# Shaping a minibinder for a DUF5615 protein

Arginine is the signature residue of this site on a bacterial DUF5615 domain-containing protein, recurring in its helices and crowding along one strand.

Target sequence: MKFLIDMPLSPTLSRWLTETGHDAVHASEVGLHAASDSKIIERARRETRTVVTADLDYPRLIAAAGSDSPSLILFRGGSWTEAGVRTRLAEILSALTEDEIQGSIITVDRDRVRRRRLPIA

Starting binder, 80 residues: SLAALRKRMKKAAIVFLVQVDYDPQDEEGKELANDPKFRAKMRNFIKKKVPGAKDDKLLDEVISIVLKEFAAGNEFVPLQ

Predicted structure:
């Protein structure tokens, strides 16, 4: 799968995804380290990447636009360690197919994972 | 048309629920769906965002539909 990792998350996540056979880039690696959420969304849509983020503004922006892309994996609740994010993402990628992630918002809470099809609005 | 107005109202209601990080499946979220203060915040947001959204009866109908549909659109992902 293709991923775009947002700035608050570690570049080690993109490296791990690449090592496990995915096409992953971190925002800092592609000149987006100071970019707005809207620019990151635009880049992800253009390149057909699933955005991985901890920022609640992403689902709001996608909903307001009525968009069916990009797909989103959102880590909620704060206080995620690098290893915690990686472990949870590995579990999600084992539990869901690419078709189930594509065109969806995946919300990752401490004790559960939820899925909602796009467009939200 | 009325159909177009209802669609815009539904979109605004959904945007509000996403903006406030509404979780229809936790205990607080279930209580909020029937809370008059929460529903009033939804009405006010829709009125602010949607020209012509003036009929409180229609607003309450749309809000009830959206709360039900938003909850139904949430799927749990079973993890191993």

Every verdict on binding here comes from a computed assessment of a predicted structure, and nothing is measured. Each step makes one swap in the binder and is compared with the baseline, the best design so far.

## 1. What does V15E do in the binder's first helix?

Result: V15E ranks about the same, so the baseline stays. Valine rests against target A63 and A64, and glutamate keeps both contacts, while binder F70 gains one with target I120. The carbon stem of glutamate may stand in for valine on this small nonpolar patch.

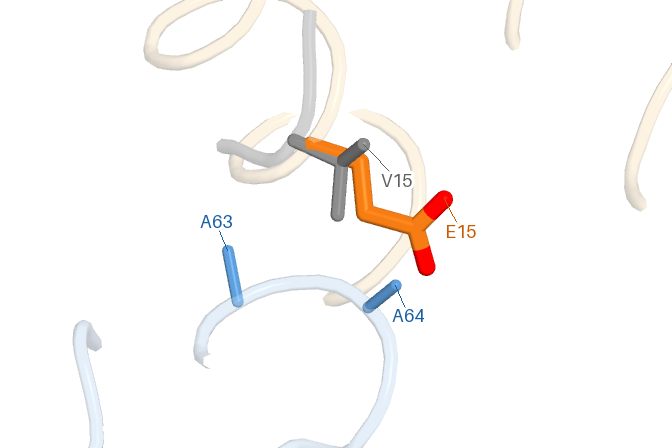
V15E beside target A63 and A64, with the old side chain gray, the new one orange and target residues blue. Throughout, dashed lines are the polar contacts of just the one model drawn; the text follows the consensus of the predictions, so the two can differ.

## 2. How does E75Q fare in the binder's tail loop?

Result: The calculation has no real preference, and E75Q is not kept. Glutamate forms a salt bridge with target R115, and their backbones share a hydrogen bond. Glutamine preserves the backbone bond and replaces the salt bridge with a hydrogen bond, suggesting that the charge is dispensable.

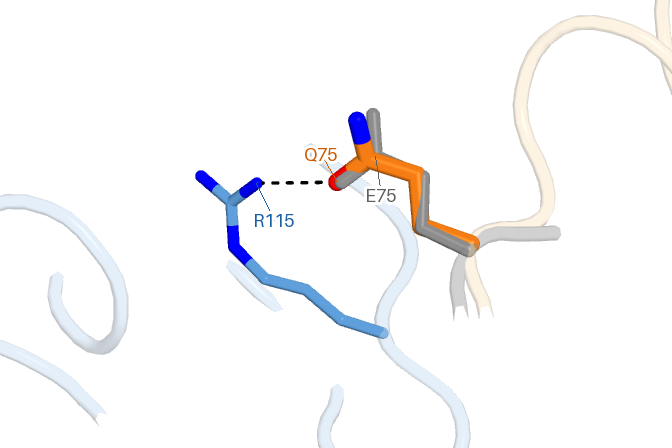
E75Q beside target R115.

## 3. What follows from V77Y, further along that loop?

Result: V77Y ranks worse and is dropped. Valine sits against target L96 and V113 and pairs its backbone with that of V113. The tyrosine variant cannot be placed reliably, so its contacts are unknown, but the ring may be too large for this hydrophobic spot.

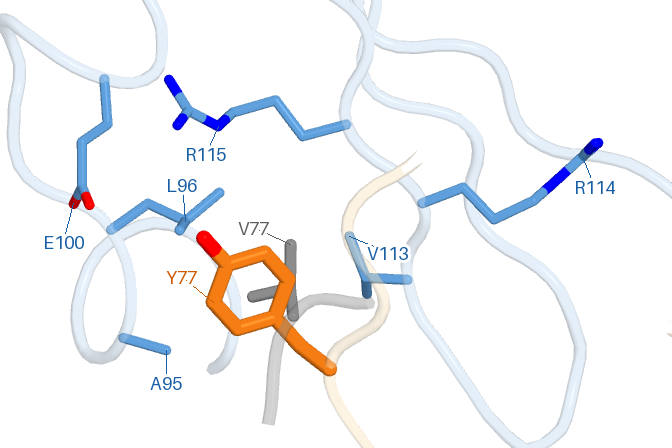
V77Y among target A95, L96, E100, V113, R114 and R115.

## 4. What happens when D23K reverses a charge?

Result: By the model, D23K is far less likely to bind, and aspartate stays. From the loop after the binder's first helix, D23 makes salt bridges with target R112 and R114. The variant has no dependable pose, but repulsion between lysine and those arginines is a plausible cause.

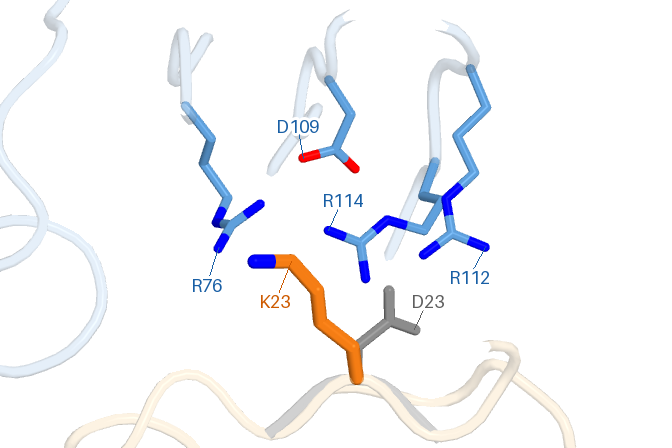
D23K laid onto the earlier design's pose, with target R76, D109, R112 and R114.

## 5. Does shortening an acid with E75D matter?

Result: E75D ranks roughly level with the baseline, which stands. Aspartate loses glutamate's packing against target R115 but retains the salt bridge and backbone hydrogen bond. Binder F70 also picks up target I120. The extra length of glutamate appears unnecessary.

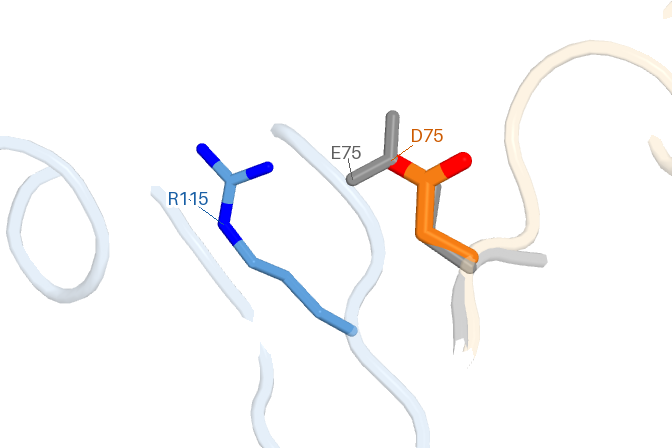
E75D beside target R115.

## 6. How does the site respond to V77F?

Result: The calculation disfavors V77F, so valine remains. Phenylalanine keeps the contact with target L96 and the backbone bond to target V113, but leans on target R115 in place of V113. With both aromatic swaps ranking worse, size or shape seems a likelier problem than tyrosine's hydroxyl.

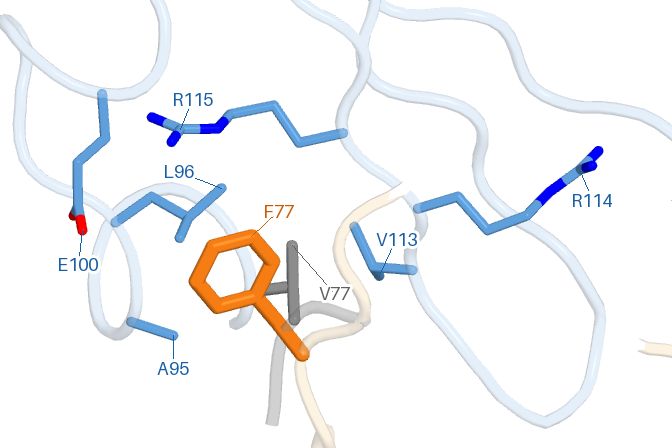
V77F among target A95, L96, E100, V113, R114 and R115.

## 7. What does F70Q do in the binder's fourth helix?

Result: F70Q is inferior by the score and is set aside. Phenylalanine lies against target R116, to which its backbone also hydrogen bonds. The variant's placement is uncertain, though glutamine presumably lacks the broad face that an aromatic ring offers arginine.

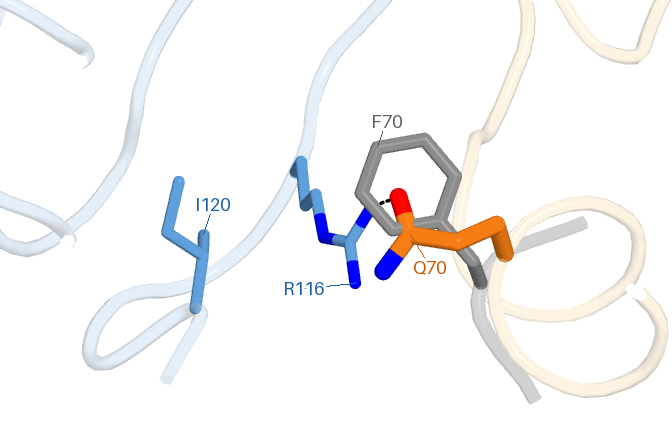
F70Q near target R116 and I120.

## 8. What comes of adding a ring with E75Y?

Result: E75Y ranks far worse, and glutamate stays. The model finds no trustworthy arrangement, leaving the fate of the backbone pairing with target R115 unknown. Since neutral glutamine is tolerated, the ring's bulk is a more likely cause than the lost salt bridge.

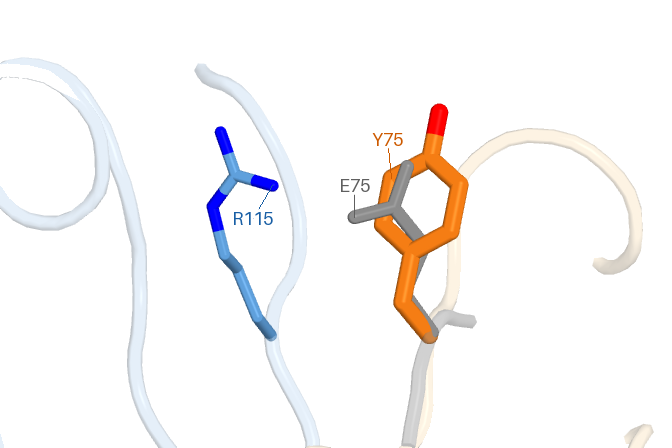
E75Y beside target R115.

## 9. Does S64D in the binder's fourth helix make a difference?

Result: S64D ranks better and becomes the baseline. Neither serine nor aspartate touches the target consistently, so direct contacts do not explain this. Elsewhere, binder V18 gains target A63 and binder F70 gains target I120, though the latter contact also appears in swaps that leave the ranking unchanged. Added negative charge might suit the arginine-rich site from a distance.

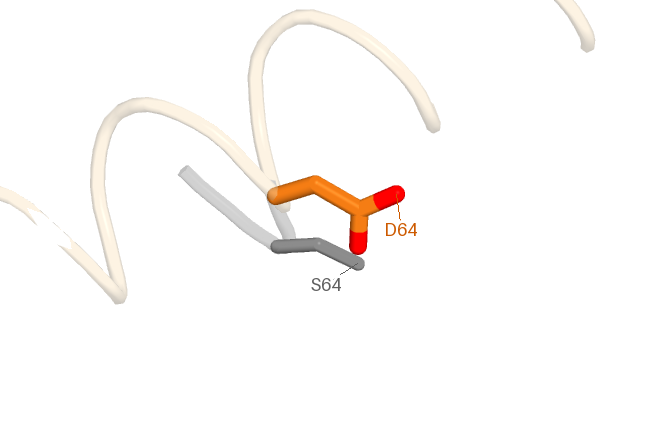
S64D, with no target residue close enough to be drawn.

## 10. How does F70D, an acid in place of a ring, fare?

Result: F70D is strongly disfavored by the calculation and is discarded. Aspartate forms a salt bridge with target R116, but gives up the backbone hydrogen bond to it and the packing against both R116 and target I120. Binder D26 gains a salt bridge to target R112, and binder N74 a hydrogen bond to target R114, which binder F76 no longer lies against. Read alongside F70Q, this suggests that polar contacts cannot replace the ring's packing.

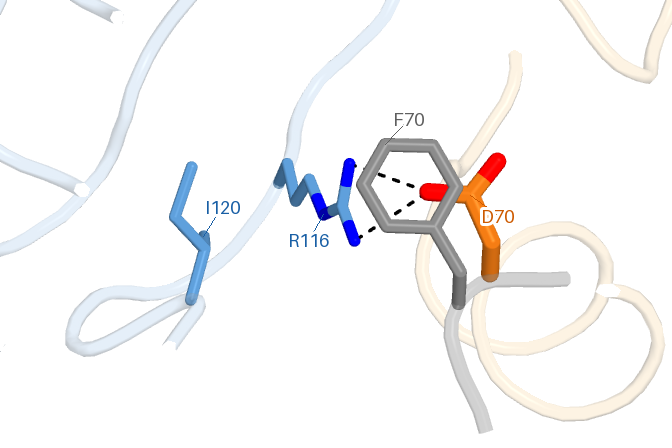
F70D near target R116 and I120.

## 11. What is the effect of trimming a side chain with V15A?

Result: The model rates V15A far less likely to bind, so valine is retained. Alanine loses the steady contact with target A63 and A64, and binder K11 stops packing against A64 too. Since glutamate is tolerated here, reaching the target helix seems to matter more than being strictly hydrophobic.

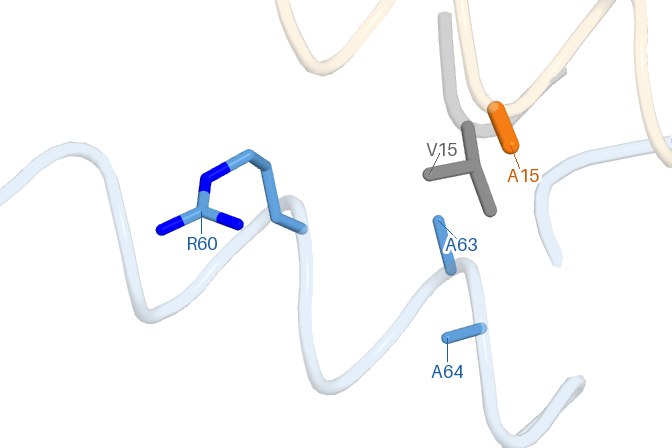
V15A facing target R60, A63 and A64.

## 12. What does F76Q do in the tail loop?

Result: F76Q ranks far better and joins S64D in the baseline. Phenylalanine presses against target R112 and R114, whereas glutamine only grazes target R112 and V113. Lighter contact does not by itself explain the gain. Perhaps a flexible polar side chain leaves the arginines freer to engage the binder's acidic residues.

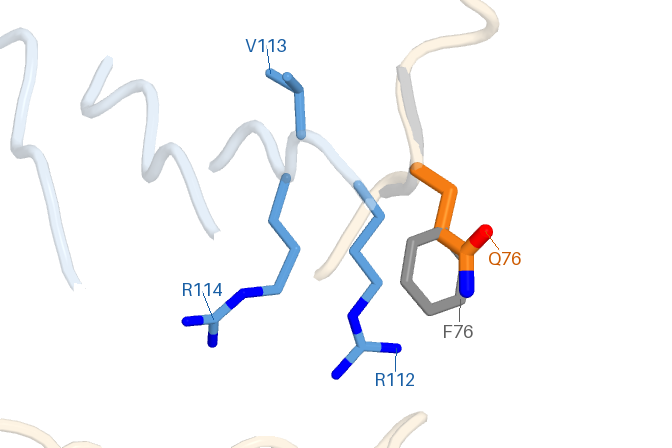
F76Q beside target R112, V113 and R114.

## 13. How does L79Y fare near the binder's C terminus?

Result: By the score, L79Y is inferior, and leucine stays. In the baseline, leucine touches target E91 and V113. Tyrosine keeps both, adds target R88 and A95, and hydrogen bonds to R88. These richer contacts leave the decline unexplained, although fitting the ring may carry a cost.

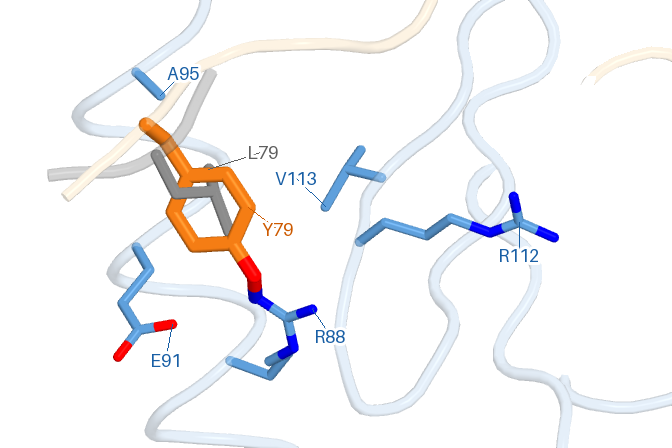
L79Y among target R88, E91, A95, R112 and V113.

## 14. Does lengthening an amide with N74Q matter?

Result: The calculation favors N74Q, and it is carried forward. At this binder loop position, both asparagine and glutamine lie against target R114, so no new partner accounts for the gain. The extra methylene may let the amide settle more comfortably along the arginine.

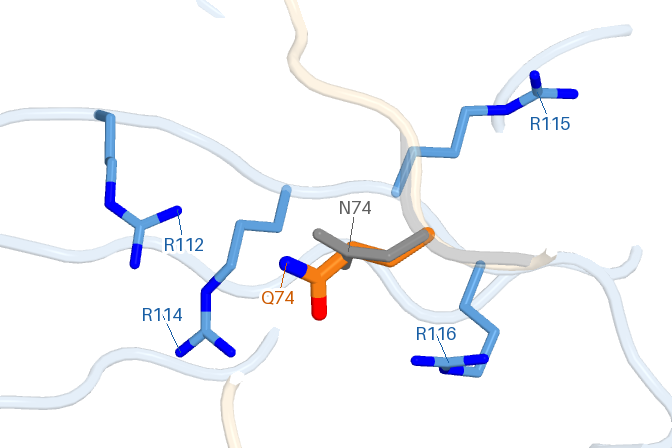
N74Q near target R112, R114, R115 and R116.

## 15. What follows from Q19S in the first helix?

Result: Q19S leaves the ranking essentially unchanged and is not adopted. Glutamine rests on target R60, while serine only brushes target L56 and R60. That packing appears to contribute little, unlike the packing of binder V15 one turn away.

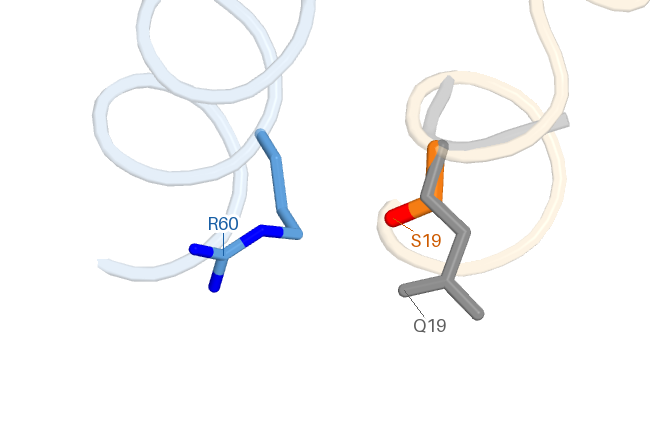
Q19S beside target R60.

## 16. What does E75Q do on the current baseline?

Result: E75Q is again neither favored nor disfavored, and the baseline holds. The salt bridge to target R115 becomes a hydrogen bond while the backbone pairing persists. The neighboring swaps do not seem to have made this charge any more important.

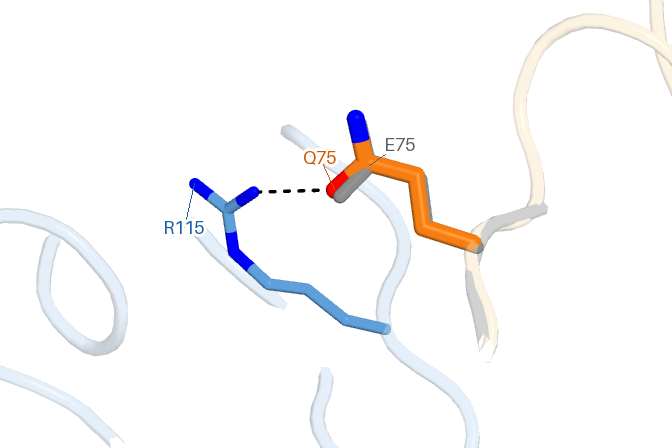
E75Q next to target R115.

## The best design

The best design carries S64D, N74Q and F76Q. It ranks far better than the start, and its interface is predicted with confidence.

Final sequence: SLAALRKRMKKAAIVFLVQVDYDPQDEEGKELANDPKFRAKMRNFIKKKVPGAKDDKLLDEVIDIVLKEFAAGQEQVPLQ

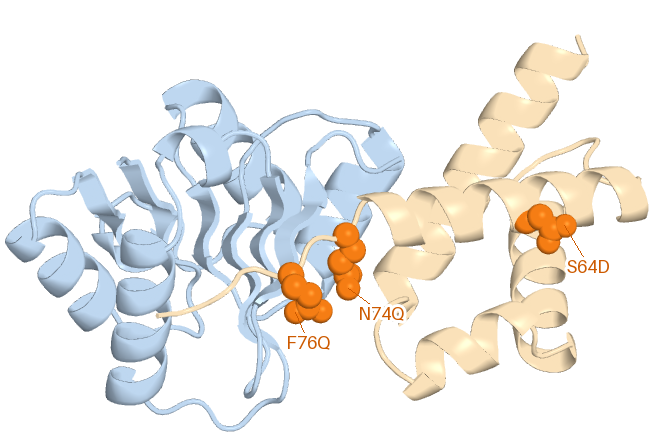
The whole final complex, with the target pale blue, the binder pale orange and the side chains changed by S64D, N74Q and F76Q as orange spheres.

## What this target wants from a binder

The predictions favor acidic residues facing the arginine cluster. Binder D23 pairs with target R112 and R114, and lysine there is strongly disfavored. Binder D21 pairs with target R76 and R114, though no swap tests it.

They also favor well-sized packing groups: phenylalanine at binder position 70 against target R116 and I120, a side chain longer than alanine at 15 to reach target A63 and A64, compact valine at 77 against target L96 and V113, and leucine at 79.

The binder's tail pairs its backbone with target V113 and R115. Here the calculation prefers glutamine at binder positions 74 and 76, and accepts glutamate, aspartate or glutamine at 75. Away from direct contact, it prefers aspartate to serine at 64.

By these predictions, the things to avoid in the binder are aromatic rings at 75, 76, 77 and 79, polar replacements at 70, alanine at 15 and positive charge at 23.